The target was a RyR domain-containing protein from Lysinibacillus, possibly a single domain of the full protein. Its site was a largely helical surface with adjoining loops, mixing hydrophobic and charged side chains.

Target sequence: MNIELIAKICNNVTYEYCRSQCDFSEIIWDLVPDWQKETVINLVNFTLKNERTPEEMHEYWMAQMLEGGWVYGHIKDADLKTHPCIKQYEELQEYQRTKYKLIKAVVNSLF

The binder was a nanobody of 121 residues.

Starting sequence: QVQLQESGGGLVQAGGSLRLSCAASRSISSITAMNWYRQPPGMQRELVATITRRGNIYYADSVKGRFTISRDRARNTVYLQMNSLKPEDTGVYYCNALELDLSEPSLYLYWGQGTQVTVSS

This is the structural model for those sequences.
Amino acid sequence: MNIELIAKICNNVTYEYCRSQCDFSEIIWDLVPDWQKETVINLVNFTLKNERTPEEMHEYWMAQMLEGGWVYGHIKDADLKTHPCIKQYEELQEYQRTKYKLIKAVVNSLF
Amino acid sequence: QVQLQESGGGLVQAGGSLRLSCAASRSISSITAMNWYRQPPGMQRELVATITRRGNIYYADSVKGRFTISRDRARNTVYLQMNSLKPEDTGVYYCNALELDLSEPSLYLYWGQGTQVTVSS
Repeated sequence: MNIELIAKICNNVTYEYCRSQCDFSEIIWDLVPDWQKETVINLVNFTLKNERTPEEMHEYWMAQMLEGGWVYGHIKDADLKTHPCIKQYEELQEYQRTKYKLIKAVVNSLF
Repeated sequence: QVQLQESGGGLVQAGGSLRLSCAASRSISSITAMNWYRQPPGMQRELVATITRRGNIYYADSVKGRFTISRDRARNTVYLQMNSLKPEDTGVYYCNALELDLSEPSLYLYWGQGTQVTVSS
């Protein structure tokens, strides 16, 4: 199975889910910058490699952002490299935690 | 494995200063980010400051302008300089590190044991 295709599906499922929750900050895969596509691909690979919890998936995504120089901020800002989800899993809103459950379901269904 | 050891806590009067240290058991060059958290009495642990491997820095609004996070790679140590301390800054301060390994893939999380900071009025 092509990991990039799985990452595209995960991204676009998350995109539609976030829109249903009135969160319009996500970008459809074809418009996602290469560095962000890589973040999603790495998360899919992390999830495939072992049984991972949504909390572990979030921590892994967060670590990738931190590696790229992003830090917590109240709003998502690519110039300042701030992101409101760079915080502990338990501090996320419910719909944000649900994104990882959806990614896990997609990954598990395609393998 | 990385072990983290905090030091520099203690009792200080309001308006005073303390410098916390977080010494790592090995080189911190591969550490993705180092964080300071604090847990006030009876409250949830909260993020105070972050320094990333690339040098990007975050401060919580409650400490911005008073606290400074810094790193000494030669000593494998991260510092938190705390000035103009207030009673609200009282709590246990924890050092935390994240180490990302994309090739395994894996993520390693490290926590210190904490150091008590008490600010008297």

Numbering runs sequentially along each chain, not by an antibody scheme. All structures and binding effects described here were predicted by computation, and none was measured. Each mutant was made from, and compared with, the best design so far, called the template. Substitutions always refer to the binder.

## Mutant 1

Arg53→His, Leu100→His, Leu102→Val and Ser106→Met came out far behind in the prediction. No reliable pose emerged. In the template, Arg53 in CDR2 formed a salt bridge with target Glu67, and Leu100 in CDR3 lay against target Tyr60, Ala63, Gln64 and Glu67. Histidine, polar and mostly uncharged, probably suited neither role.

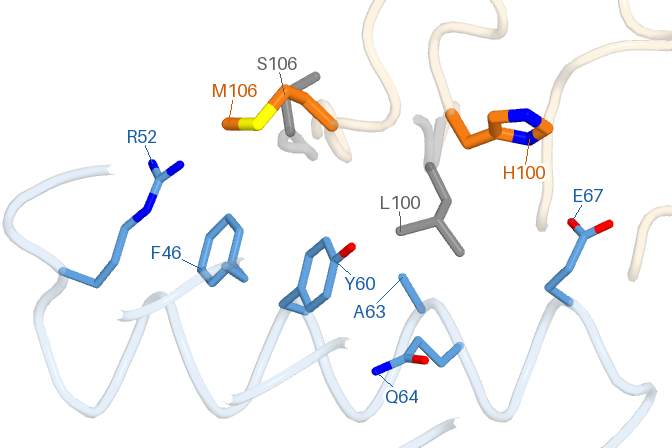
Leu100→His and Ser106→Met, laid onto the template's pose near target Tyr60 and Glu67, with old side chains gray, new ones orange and target residues blue. Dashes in these pictures mark polar contacts in a single prediction; only those that persist from model to model count as bonds in the text.

## Mutant 2

Thr32→Tyr, Tyr58→Val and Leu98→Tyr were predicted to destabilize the complex severely, leaving its pose uncertain. Thr32 in CDR1 had touched target Leu66 and hydrogen-bonded to Glu67, while Leu98 in CDR3 met target Ala63. Two new rings may have crowded this helix. Tyr58 in CDR2 had covered target Val71 and Tyr72.

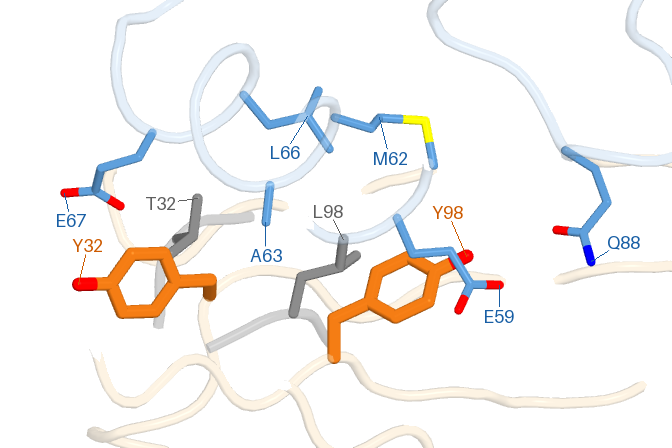
Thr32→Tyr and Leu98→Tyr near target Ala63, Leu66 and Glu67.

## Mutant 3

With Arg53→His, Arg54→Lys, Leu102→Thr and Leu109→Phe, the design came out behind in the prediction. His53 only grazed target Glu67, and Lys54 lacked arginine's hydrogen bond to that residue's backbone while staying near the like-charged target Lys81. Thr102 loosened the contact with target Asn42. These losses apparently outweighed Phe109's packing against target Glu59.

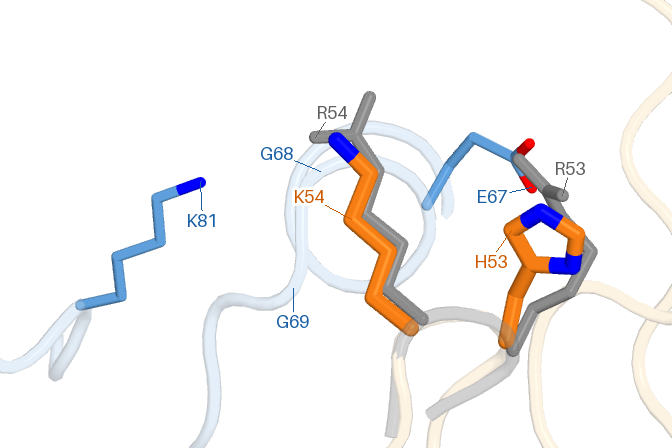
Arg54→Lys and Arg53→His beside target Glu67, Gly68, Gly69 and Lys81.

## Mutant 4

Thr32→His, Tyr58→Phe and Pro105→Tyr fell far behind in the prediction. The pose shifted: His32 lost the hydrogen bond to target Glu67, and Phe58 left target Val71 and Tyr72. Pro105 in CDR3 had nestled against target Phe46, Lys49 and Tyr60, whereas tyrosine, perhaps too large for that spot, met target Asn42 and Asn45.

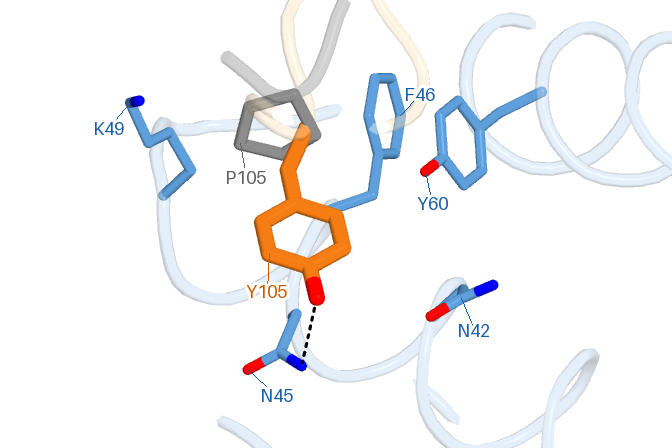
Pro105→Tyr among target Asn42, Asn45, Phe46, Lys49 and Tyr60.

## Mutant 5

Ala33→Thr, Arg53→Phe, Asn56→Glu and Leu102→Arg were predicted to be strongly destabilizing. The binder could not be placed with confidence. Phenylalanine could not replace the salt bridge to target Glu67, and glutamate would normally lack the donor with which Asn56 bonded to the backbone of target Gly69.

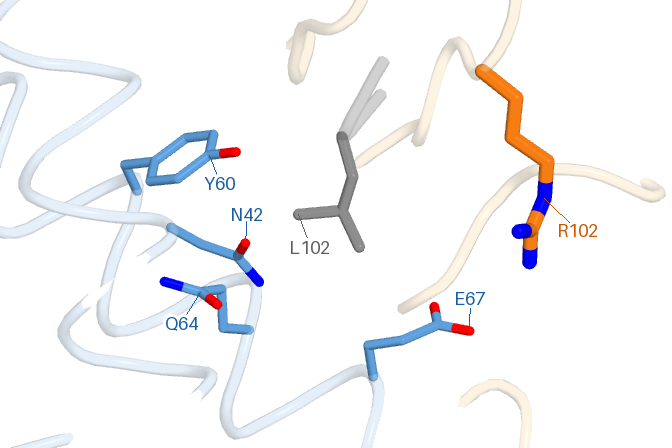
Leu102→Arg, laid onto the template's pose near target Asn42, Tyr60, Gln64 and Glu67.

## Mutant 6

The prediction put Arg53→Asn, Tyr58→Ser, Leu100→Tyr and Leu102→Lys far behind. Tyr100 kept leucine's partners, Ser58 bonded to the backbone of target Tyr72, and Lys102 paired with target Glu38. However, Asn53 had no lasting contact, and the hydrogen bonds from binder Asn56 and the Pro105 backbone disappeared. The new interactions apparently could not replace the old.

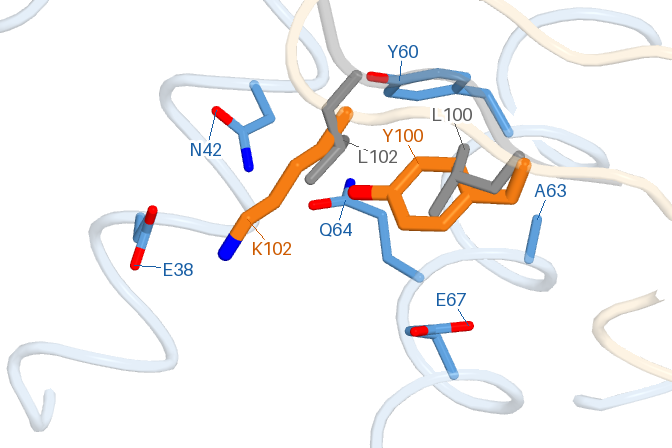
Leu100→Tyr and Leu102→Lys near target Glu38, Tyr60 and Glu67.

## Mutant 7

Arg53→Ala with Leu107→Ala was predicted to destabilize the complex greatly, and gave no dependable pose. The truncations removed both the charge facing target Glu67 and the CDR3 side chain covering target Glu59, Tyr60 and Ala63. Either loss could have been responsible.

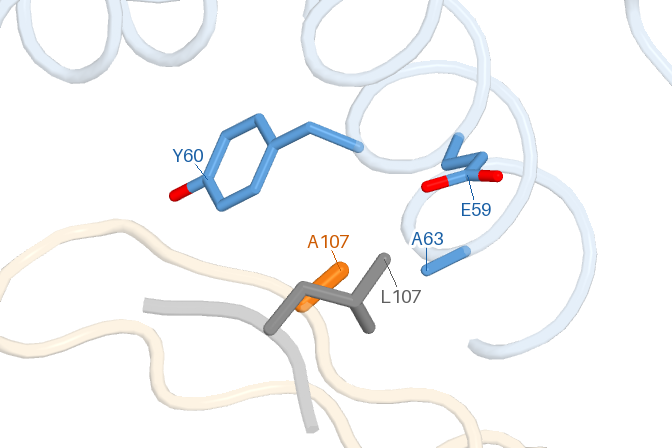
Leu107→Ala, laid onto the template's pose beside target Glu59, Tyr60 and Ala63.

## Mutant 8

Ala33→Ser, Leu100→Ile and Glu104→Asp came out far behind in the prediction. Although the substitutions were conservative, the pose was unresolved. Serine put a hydroxyl where alanine had met hydrophobic target Leu66, and isoleucine branches closer to the backbone than leucine, possibly spoiling the fit against the target helix.

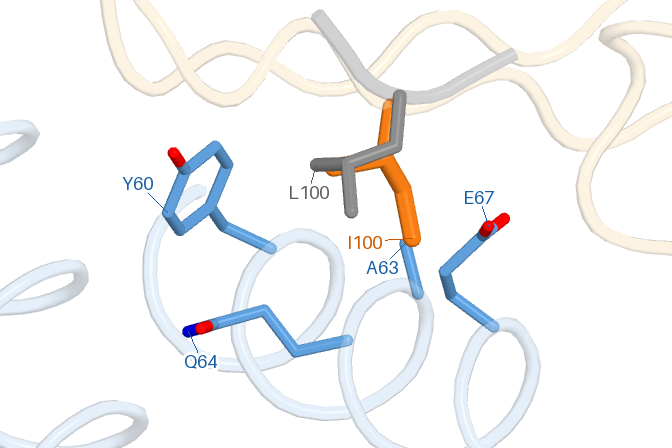
Leu100→Ile, laid onto the template's pose by target Tyr60, Ala63, Gln64 and Glu67.

## Mutant 9

Ile31→Phe and Glu99→Arg came out ahead in the prediction, and this mutant became the template. Neither position, in CDR1 and CDR3 respectively, touched the target consistently before or after, so the contacts did not explain the gain.

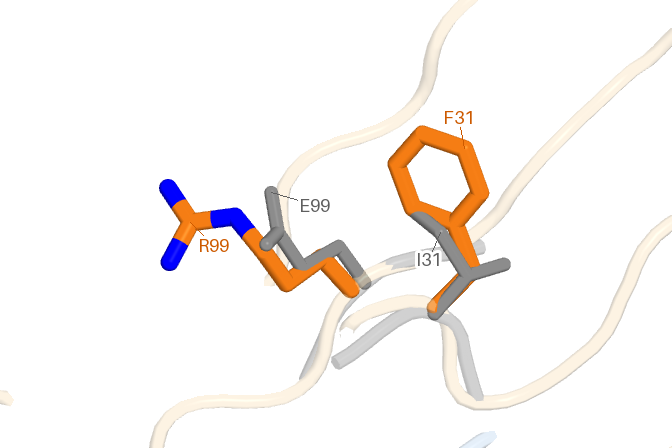
Ile31→Phe and Glu99→Arg, with no target residue close enough to draw.

## Mutant 10

Arg53→Gly, Leu100→Val and Leu102→Lys were predicted to destabilize the complex. Lys102 took over the salt bridge to target Glu67, but gave up leucine's packing on target Asn42, Tyr60 and Gln64. The shorter Val100 also lost target Gln64, and binder Thr32 lost its hydrogen bond. Relocating the charge apparently did not make up for this.

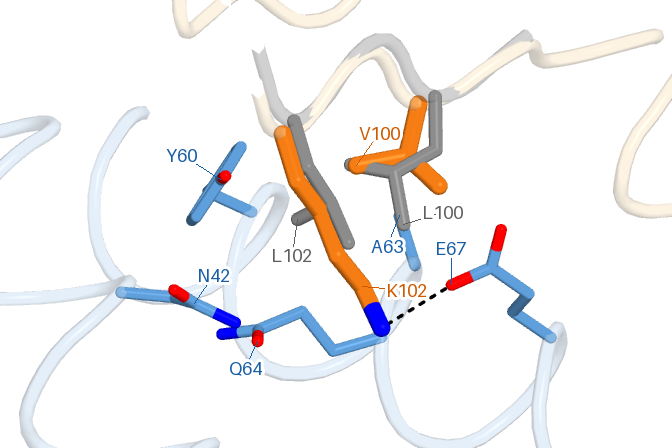
Leu100→Val and Leu102→Lys near target Asn42, Tyr60, Gln64 and Glu67.

## Mutant 11

Arg54→Ser, Ser106→Gly, Leu107→Tyr and Leu109→Lys were predicted to stabilize the complex, and all were carried forward. Lys109 in CDR3 formed a salt bridge with target Glu59, which leucine had only brushed. Ser54 gave up a hydrogen bond but removed a positive charge near target Lys81. Tyr107 traded target Ala63 for Phe46 and Glu56. Better charge matching plausibly helped, although no substitution was isolated.

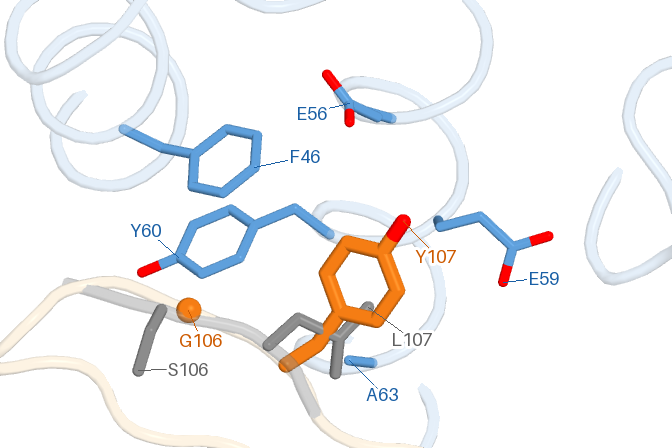
Leu107→Tyr and Ser106→Gly near target Phe46, Glu56, Glu59 and Tyr60.

## Mutant 12

Tyr58→Asn and Gly106→Ser came out about level in the prediction, so the template was kept. Asn58 still lay against target Val71 and Tyr72, suggesting that a ring was unnecessary there. Position 106 remained at the fringe of target Phe46 and Tyr60.

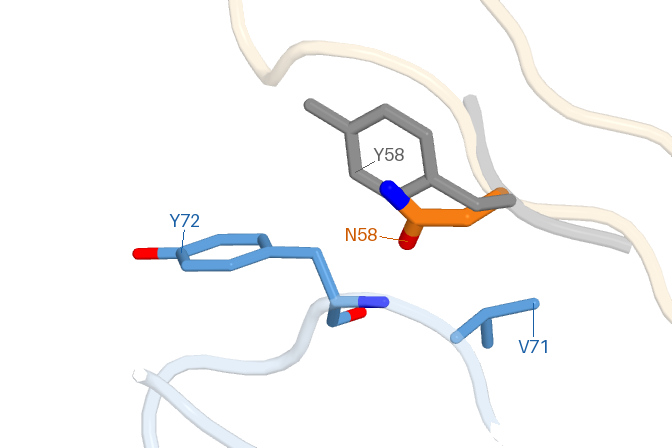
Tyr58→Asn beside target Val71 and Tyr72.

## Mutant 13

A large destabilization was predicted for Thr32→His, Leu98→Lys, Glu104→Asp and Lys109→Arg. No trustworthy pose was found. Arginine could in principle still pair with target Glu59, so likelier causes were the bulkier residue 32 beside target Leu66 and the charge introduced beside target Ala63.

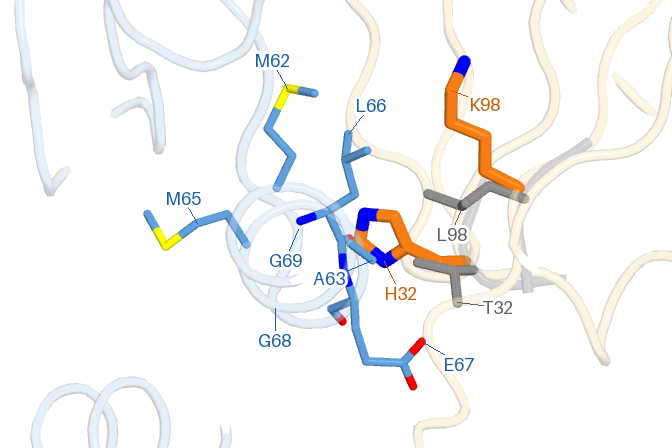
Thr32→His and Leu98→Lys, laid onto the template's pose near target Ala63, Leu66 and Glu67.

## Mutant 14

Phe31→Leu, Gly106→Glu and Tyr107→Leu moved the design ahead in the prediction, making it the new template. Glu106 formed a salt bridge with target Arg52, which glycine could not offer. The restored Leu107 regained target Ala63, while Leu31 stayed out of contact. The new charge pair was a plausible contributor, but was not tested alone.

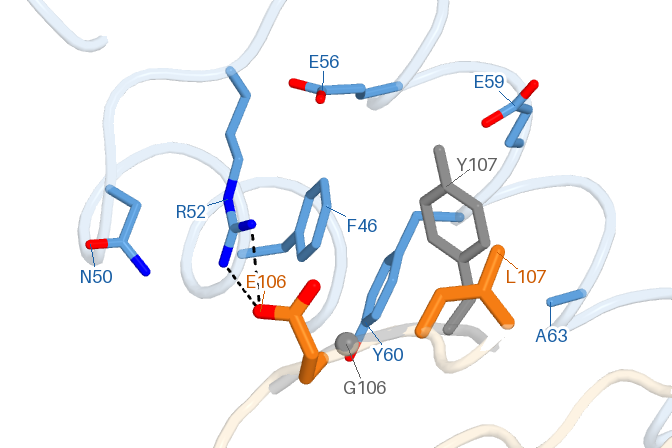
Tyr107→Leu and Gly106→Glu near target Arg52, Glu59, Tyr60 and Ala63.

## Mutant 15

Thr32→Ser, Tyr58→Phe, Leu98→Met and Pro105→Ile came out behind in the prediction. Ser32 and Phe58 preserved their contacts, and Met98 reached target Ala63. Ile105, however, lost target Tyr60, and binder Leu102 lost target Tyr60 and Gln64. Proline's rigid ring may have helped hold CDR3 against the helix.

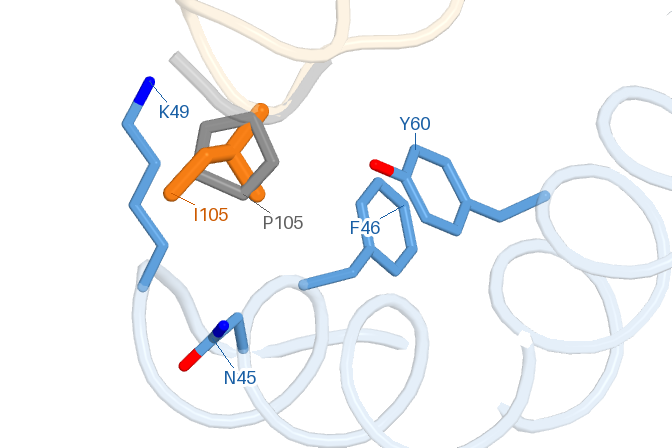
Pro105→Ile near target Asn45, Phe46, Lys49 and Tyr60.

## Mutant 16

Thr32→His, Leu100→Phe and Leu102→Pro were predicted to destabilize the complex sharply, with no credible pose. All three replaced residues that had rested on the target between Tyr60 and Glu67. The aromatic rings may have fitted poorly, and proline may have distorted CDR3.

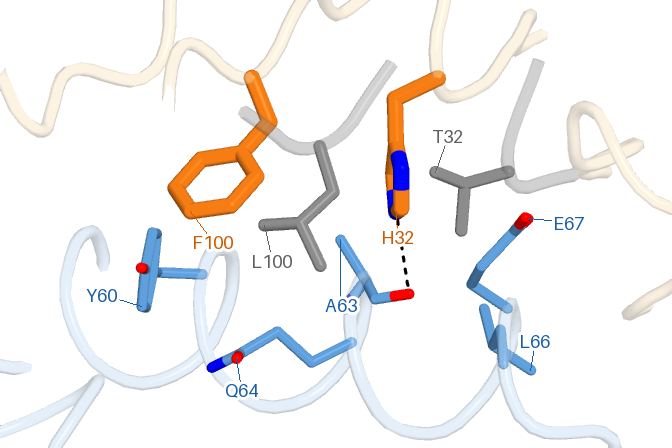
Leu100→Phe and Thr32→His near target Tyr60, Gln64, Leu66 and Glu67.

## Mutant 17

Asn56→Phe, Leu98→Tyr and Asp101→Gly trailed far behind in the prediction. Phe56 touched target Val71 but could not keep the hydrogen bond to the backbone of target Gly69. Tyr98 and Gly101 made no sustained contact, and binder Leu102 lost target Asn42 and Tyr60, perhaps because glycine loosened the loop.

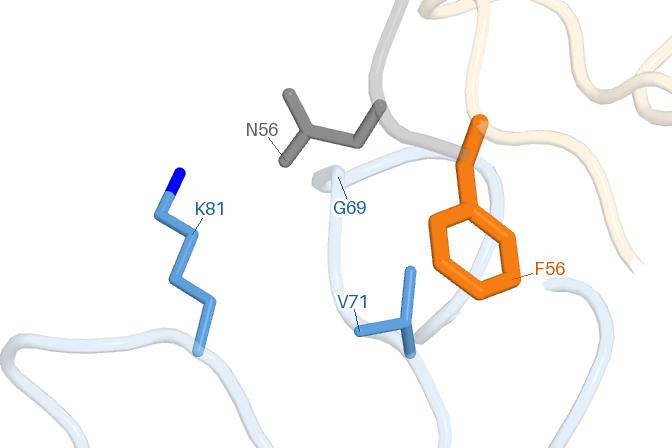
Asn56→Phe near target Gly69, Val71 and Lys81.

## Mutant 18

Ser54→Ala, Tyr58→His, Leu102→Ile and Glu106→Asn left the prediction essentially unchanged, and were not kept. His58 retained target Val71 and Tyr72, while Ile102 retained target Asn42 and Gln64. Asn106 lost the salt bridge with target Arg52, suggesting that this pair was dispensable or that other changes offset its loss.

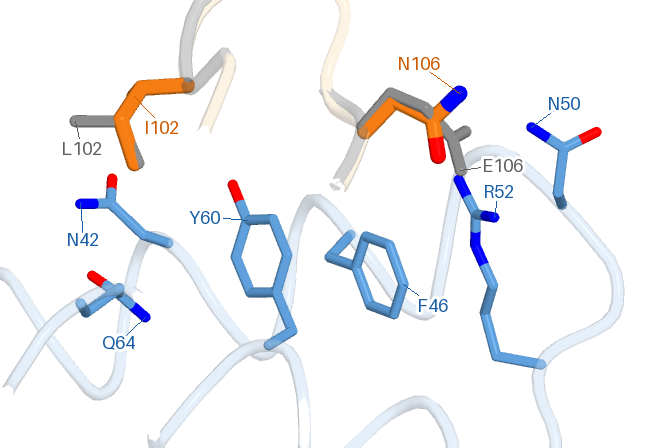
Leu102→Ile and Glu106→Asn near target Asn42, Arg52, Tyr60 and Gln64.

## Mutant 19

Leu98→Phe and Leu102→Trp came out behind in the prediction. Phe98 spread across target Met62, Ala63 and Leu66, but Trp102 lost target Tyr60. Binder Thr32 also lost its hydrogen bond to target Glu67, and binder Leu107 lost target Ala63. The extra bulk seemed to displace existing contacts.

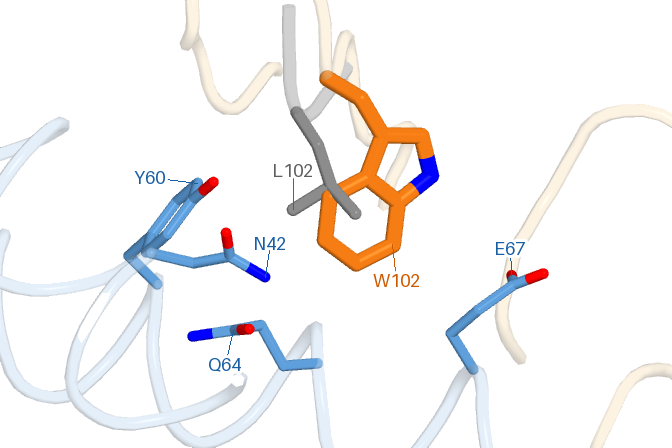
Leu102→Trp near target Asn42, Tyr60, Gln64 and Glu67.

## The best design and its lessons

Mutant 14 was the best overall, far ahead of the start in the prediction and with a confidently modelled interface. It carried Ile31→Leu, Arg54→Ser, Glu99→Arg, Ser106→Glu and Leu109→Lys.

Final sequence: QVQLQESGGGLVQAGGSLRLSCAASRSISSLTAMNWYRQPPGMQRELVATITRSGNIYYADSVKGRFTISRDRARNTVYLQMNSLKPEDTGVYYCNALRLDLSEPELYKYWGQGTQVTVSS

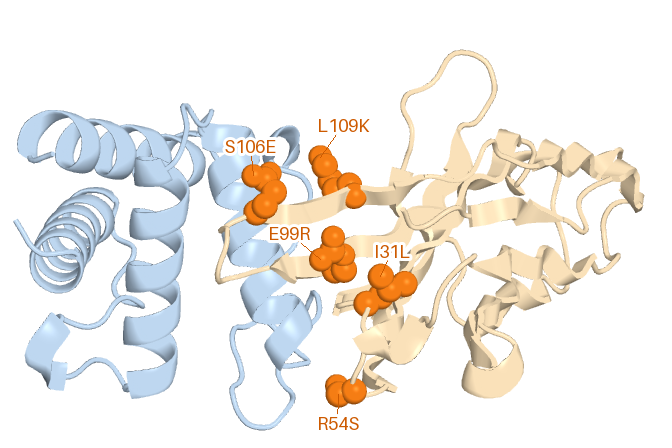
The final complex, with the target pale blue, the binder pale orange and side chains that differ from the start as orange spheres.

The predictions favored moderately sized hydrophobic side chains in CDR3. Binder Leu100, Leu102 and Leu107 covered the target helix around Tyr60, Ala63 and Gln64, while Pro105 fitted against target Phe46 and Tyr60. Position 107 also accepted tyrosine, and 102 isoleucine.

Around this core, they favored small residues at binder positions 32 and 33, Arg53 paired with target Glu67, and Asn56 bonded to the backbone of target Gly69. Lys109 opposite target Glu59, an uncharged residue 54 and, less certainly, Glu106 opposite target Arg52 accompanied the gains. Position 58 tolerated asparagine and histidine as well as tyrosine.

The predictions argued against replacing binder Arg53, Leu100 or Pro105, placing rings at 32 or 98, and putting bulky or charged residues at 102. Because substitutions always came in groups, each of these preferences remained an inference.